Mutating a nanobody against an Actinophytocola YbaB/EbfC protein

The starting design was a 123-residue nanobody (VHH) modelled against a YbaB/EbfC family nucleoid-associated protein from Actinophytocola. All structures and binding effects described here were computed rather than measured.

Target sequence: MTTGDYTIDSAIARLDALAESVDREARALTGQLAGINQEAAQQKFTAGSPNSSVTATVTGAGKLVGITISGVDRRRPRTEQLSADLTATILAARSKASAAVGERLKKVVPGFFEN

Starting design: QVQLVETGGGLVQAGGSLRLSCVASGGSATIIIMGWFRQAPGKERDFVAGITWSNGPTYYQDSVKGRFTISRDNAKNTVYLQMNSLKPEDTAVYYCKAYLSDTGGTGEEYFVWGRGTLVTVSS

The predicted pose of the binder on its target:
Amino acid sequence: MTTGDYTIDSAIARLDALAESVDREARALTGQLAGINQEAAQQKFTAGSPNSSVTATVTGAGKLVGITISGVDRRRPRTEQLSADLTATILAARSKASAAVGERLKKVVPGFFEN
Amino acid sequence: QVQLVETGGGLVQAGGSLRLSCVASGGSATIIIMGWFRQAPGKERDFVAGITWSNGPTYYQDSVKGRFTISRDNAKNTVYLQMNSLKPEDTAVYYCKAYLSDTGGTGEEYFVWGRGTLVTVSS
């Protein structure tokens, strides 16, 4: 075939192949994002207070799903310290979840994080 | 097409709180991710926080973790940034950014920026 032979049928076939390739790539990306969201809903992240008297567990989406409290007198709890420990522990668990999800998202949609 | 409009900026003293809102309107698109960036005077625009739209996983810049909370209202196409324990170094123009998929065609994906809202934190 000569170097200048460009048929309309050949150009149409190349455009169709390009369109199909673009469509496959878009569906793959959408599937990866859906997978990240589904995995995040099932992942668990746990943090504990410094003396391990309080633990908190959240999902990858940050939903609180568990708290444990141990080593305290149930009849006379130190309410201010316990409240502070709970808050800090929940935030620590959410920080772990956020970091894991964020790292996954940077690989899938790096353009979102560019300024 | 889609436009993002930020509101809620203003002047606040250190230790104070502000809540920013960003509404996505116009066009025919599905929101995939929304988030916030900020640009302090003389600096590059930096990522602050993001949220995935369908199930709501969130992620934050380290400097704002524990102080800022991102949330969304899917019915209103709105993302929020609750900013607590504000510091002078949080002073910046805050920009909303969205990752979108066009629902009226090939599903083309694109990013849109808002115009920004100024937050000033005085000491």

Numbering is sequential along each chain, with no antibody scheme, and residues belong to the nanobody unless marked as the target's.

At the target's C-terminal end, framework residues F37 and F47 met target F113, while I33 and F37 lay against target F112. R45 and W113 flanked target N115. In CDR3, K97 hydrogen-bonded to the backbone of target G111, F112 and E114, with Y99 and F111 resting on target V109. CDR2 faced the helices, where T52 and S54 hydrogen-bonded to target N37 and P57 touched target V101. This was the first working design.

1. P57V+Y99L+E109S+F111D was predicted to be unfavorable for binding. P57, Y99 and F111 had covered hydrophobic target residues including L29, V101, V109 and F112, whereas E109 only grazed the surface. The variant had no reliable pose, so its contacts are unknown. Placing aspartate on a nonpolar patch may have been costly, but no mutation could be singled out.

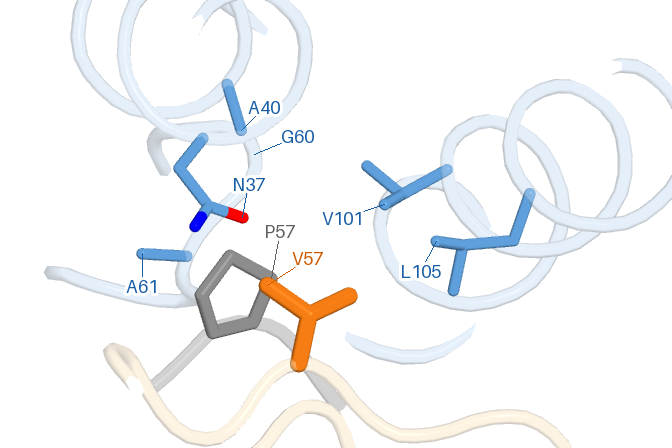
P57V near target N37, A61 and V101, with the old side chain gray, the new one orange and target residues blue. In every panel, a dashed line is a polar contact in that particular model; a bond that most other predictions lack is treated as absent in the text.

2. Y99L alone was predicted to leave binding about unchanged. Tyrosine had rested on target L29 and V109, while the smaller leucine only brushed target V109 and F112. E109 settled onto target L29, and F111 lost target V109. The aromatic ring seemed dispensable, but the mutation was not kept.

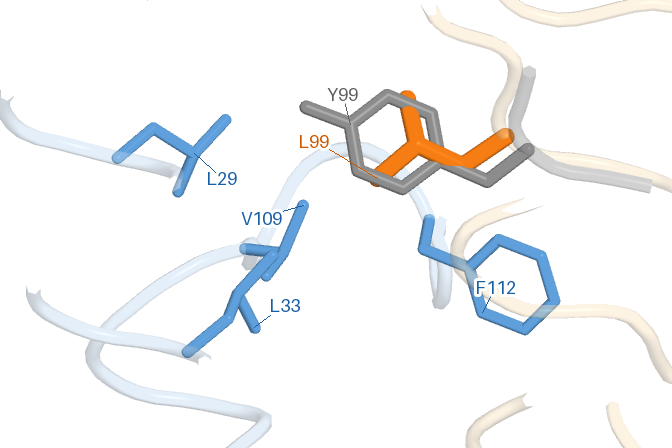
Y99L beside target L29, V109 and F112.

3. T52W+P57I+Y99L+S101E improved modelled target engagement and became the working design. W52 gave up threonine's hydrogen bond but spread across target L33, I36, N37 and V101. I57 kept target V101 and added target A61, while L99 made only light contact and E101 nothing steady. N55 gained a hydrogen bond to target N37, and Y60 lost one to target S98. Greater hydrophobic coverage by CDR2 is a plausible explanation, though this trial isolated no mutation.

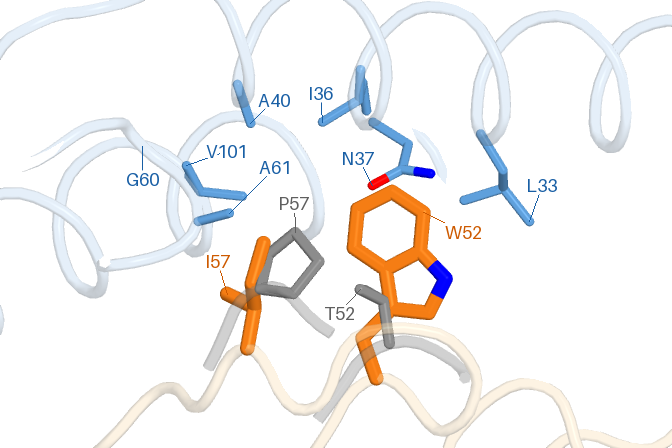
T52W and P57I among target L33, I36, N37, A61 and V101.

4. For I33Y+G35V+Y59F+K97H, the computed outcome was strongly negative for binding. I33, K97 and, marginally, G35 had met target F112, and Y59 had hydrogen-bonded to target E103. The variant could not be placed with confidence. Crowding around target F112 or loss of lysine's bonds to the target backbone could have contributed.

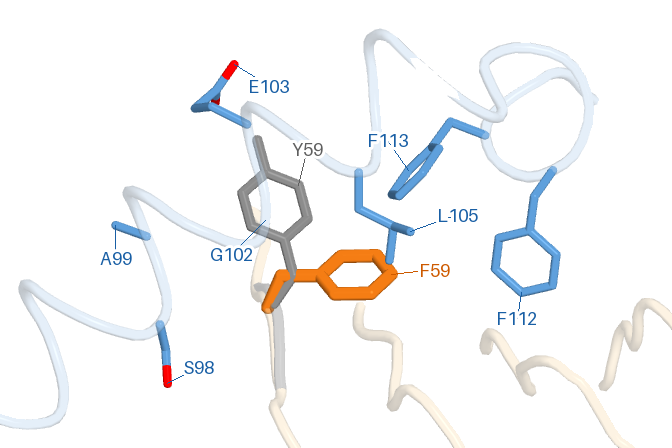
Y59F, overlaid on the earlier pose, near target G102, E103 and F113.

5. G107Y was predicted to be neutral for binding and was not kept. Neither residue made a lasting target contact from this CDR3 position, so the added ring apparently had nothing to bury. Elsewhere, I57 lost target A61.

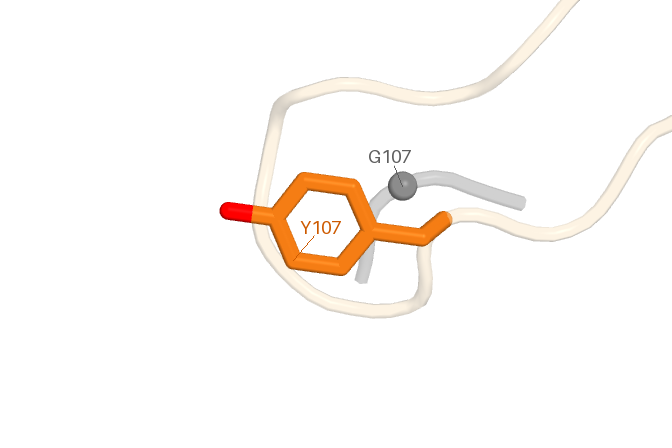
G107Y, with no target residue near enough to draw.

6. E109W was predicted to leave binding much the same and was set aside. Glutamate had touched target L29. Tryptophan also reached target L33 and V109, and L99 sat more closely on target V109 and F112. The contacts do not explain why this extra packing brought no benefit.

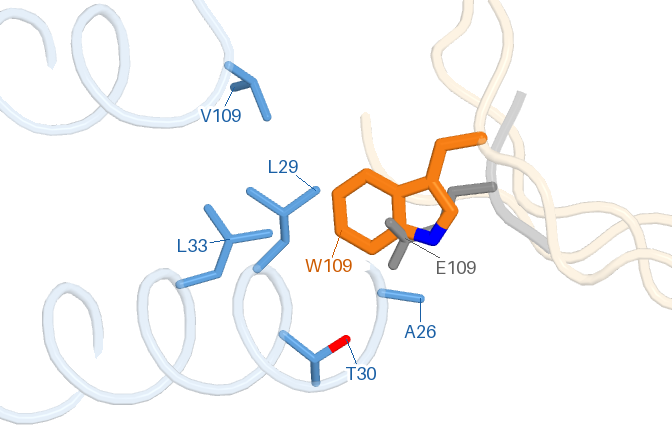
E109W beside target L29, L33 and V109.

7. S54I improved predicted engagement and was carried forward. Serine no longer had a steady partner in the working design, whereas isoleucine lay against target A34. W52 traded target I36 and N37 for target V109, I33 gained target F113, F37 gained target N115, and I57 lost target A61. A nonpolar side chain probably suited the alanine on this helix, although the wider rearrangement may also have helped.

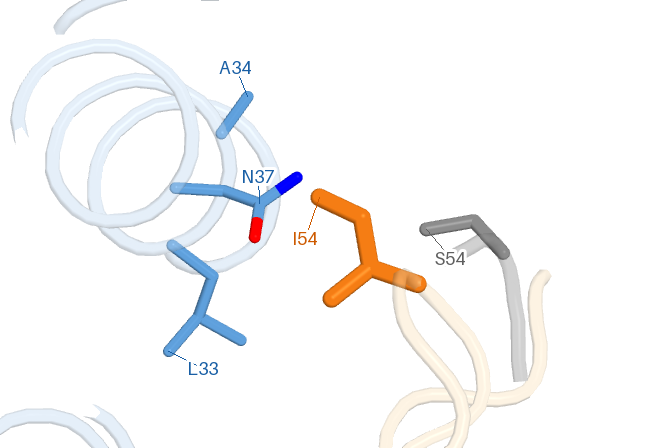
S54I beside target L33, A34 and N37.

8. W52L was computed to be strongly negative for binding. Tryptophan had bridged target L33, L105 and V109, but leucine reached only target L105. The recent gains at I33, F37 and I54 disappeared, though I57 regained target A61 and T58 made a backbone hydrogen bond with target S98. Since both side chains are hydrophobic, the breadth of the indole ring probably mattered.

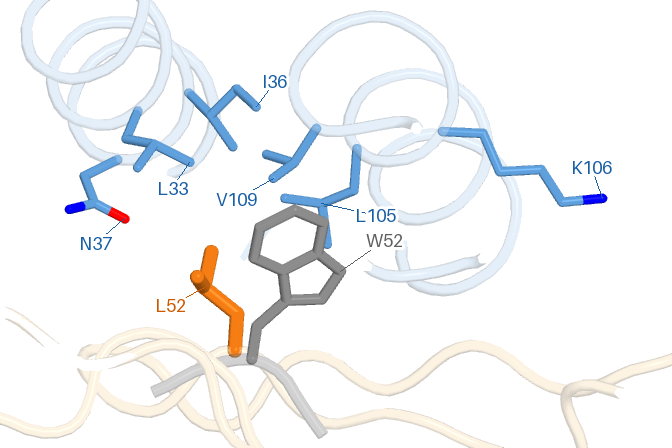
W52L among target L33, L105 and V109.

9. K97F was predicted to be highly unfavorable for binding, and no dependable pose emerged. Lysine had hydrogen-bonded to the backbone of target G111, F112 and E114 while lying along target F112. Phenylalanine's side chain cannot donate such bonds, which suggests that this site needed a polar tip despite its aromatic surroundings.

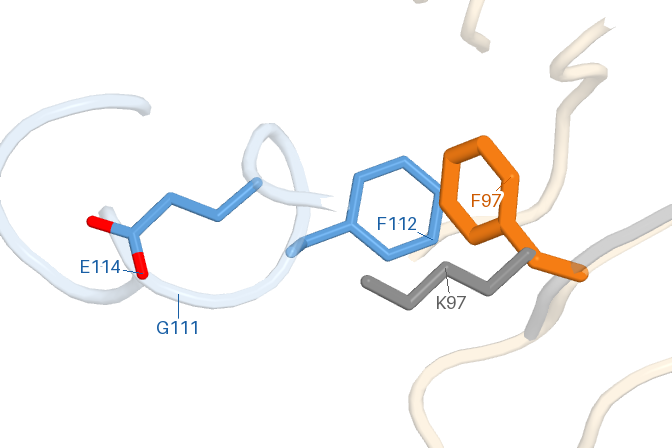
K97F, overlaid on the earlier pose, near target G111, F112 and E114.

10. I57N+E101W+E109F+F111D was predicted to weaken binding greatly. I57 had contacted target V101, E101 had by now formed hydrogen bonds to target T30, E109 had touched target L29, and F111 had covered target G111 and F112. The new pose was uncertain. Making two hydrophobic contact residues polar is one possible cause.

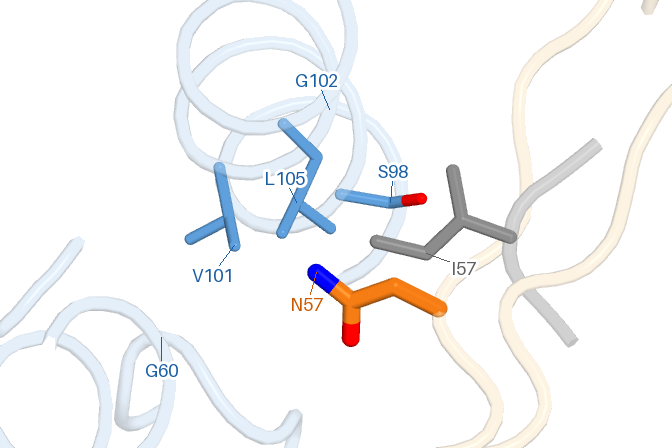
I57N near target S98, V101 and L105.

11. I57K+L99F+E101S+F111L sharply reduced modelled engagement. The replaced residues had met target V101, V109, T30 and F112, respectively, and the variant gave no trustworthy pose. A charge beside target V101 or altered CDR3 packing might have been responsible.

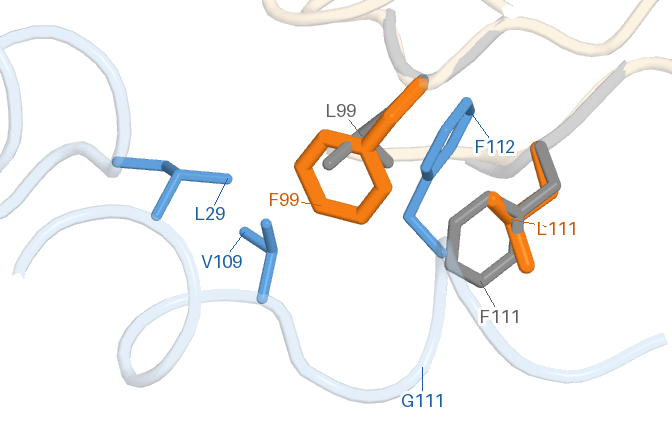
L99F and F111L, overlaid on the earlier pose, near target L29, V109 and F112.

12. N55G+I57V+E101S+F111D was computed to be strongly negative for binding. It removed the amide that bonded to target N37 and the ring covering target F112, and shortened the side chains facing target V101 and T30. No reliable pose was found. As in trials 1, 10 and 11, positions 57 and 111 changed together, so their effects could not be separated.

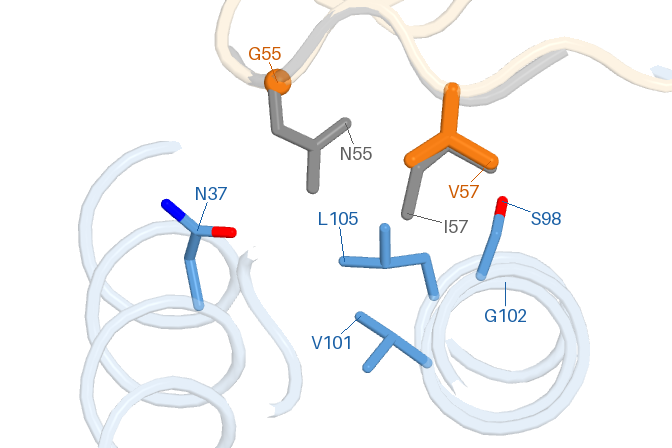
N55G and I57V, overlaid on the earlier pose, near target N37 and V101.

13. Y59P was predicted to be favorable for binding and joined the working design. Tyrosine had hydrogen-bonded to the backbone of target G102 and touched target G102, K106 and F113. Proline kept only target F113, while W52 picked up target K106. The contacts alone do not explain the gain, though proline may have restrained the backbone or made room for W52.

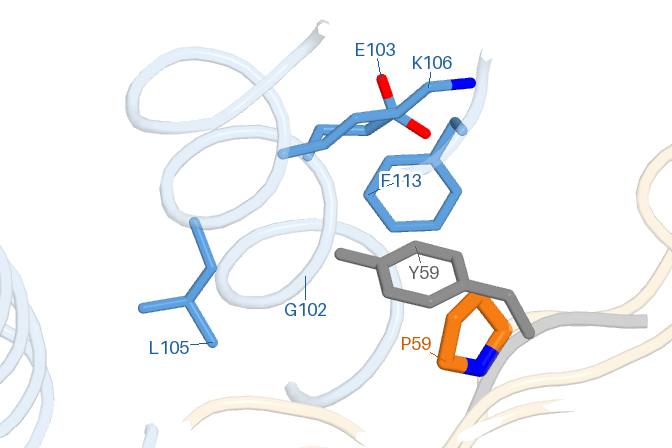
Y59P beside target G102, K106 and F113.

14. I57T was predicted to weaken binding substantially. Isoleucine had sat against target S98 and V101, whereas threonine only skimmed target S98, and W52 lost target K106. Both side chains are beta-branched, so isoleucine's greater reach and nonpolar surface were probably what counted.

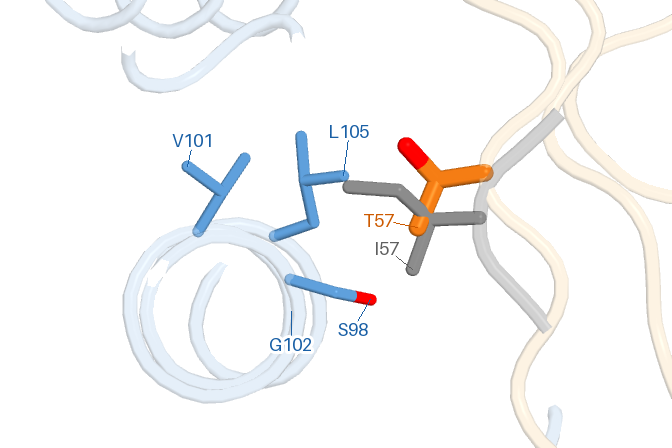
I57T beside target S98, V101 and L105.

15. N55L greatly reduced predicted engagement. Leucine still touched target N37 but could not reproduce asparagine's hydrogen bond to it. I54 lost target A34 and N37, and W52 lost target K106, although I57 gained target L105. The bond may have helped position the neighboring hydrophobic residues.

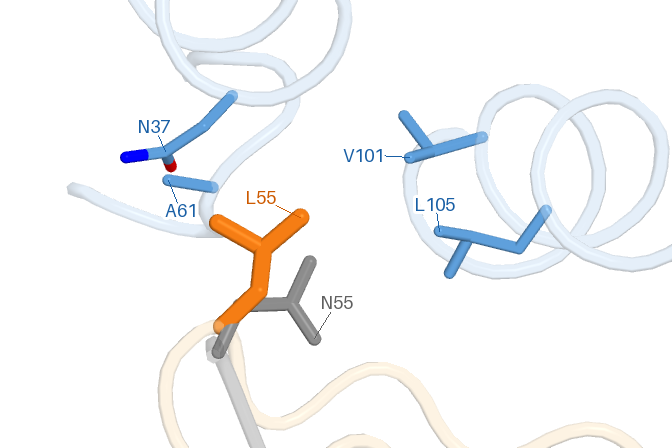
N55L near target N37, V101 and L105.

16. For E101S, the computed outcome was essentially flat, and the mutation was not kept. Glutamate's hydrogen bond to target T30 gave way to a glancing contact. That bond apparently added little, perhaps because water could satisfy the same groups.

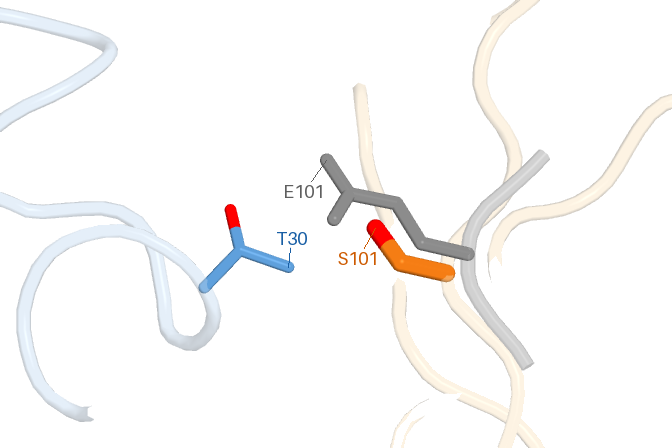
E101S beside target T30.

The best design came from trial 13 and carried T52W+S54I+P57I+Y59P+Y99L+S101E. It was predicted to bind far better than the start, with a confidently modelled interface.

Final design: QVQLVETGGGLVQAGGSLRLSCVASGGSATIIIMGWFRQAPGKERDFVAGIWWINGITPYQDSVKGRFTISRDNAKNTVYLQMNSLKPEDTAVYYCKALLEDTGGTGEEYFVWGRGTLVTVSS

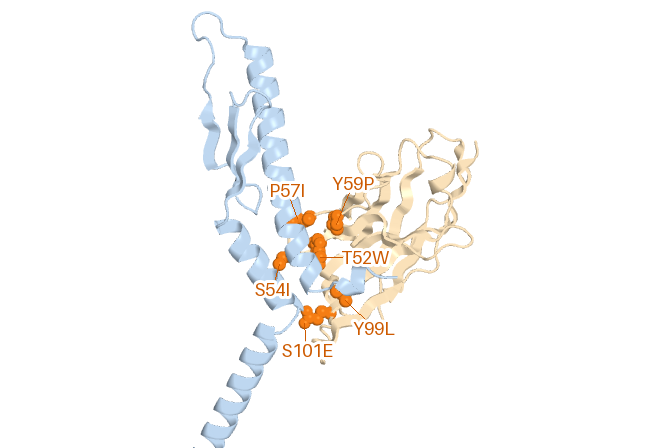
The final complex, with the target pale blue, the binder pale orange and side chains that differ from the start as orange spheres.

Against this target's helices, the predictions favor a largely hydrophobic CDR2. That means a broad aromatic at 52 spanning target L33, L105 and V109, with isoleucine at 54 against target A34 and at 57 against target V101. They also favor keeping a hydrogen-bonding amide at 55 for target N37, and proline over tyrosine at 59.

At the target's C-terminal end, they favor lysine at 97 for its bonds to the backbone. I33, F37, F47 and F111 supplied the nonpolar cover for target F112 and F113, although none was tested alone. Positions 99, 101, 107 and 109 tolerated the single mutations tried, and extra bulk at 107 or 109 brought no predicted gain. The predictions argue against shrinking 52, making 57 small and polar, or replacing N55 or K97 with a hydrophobic residue.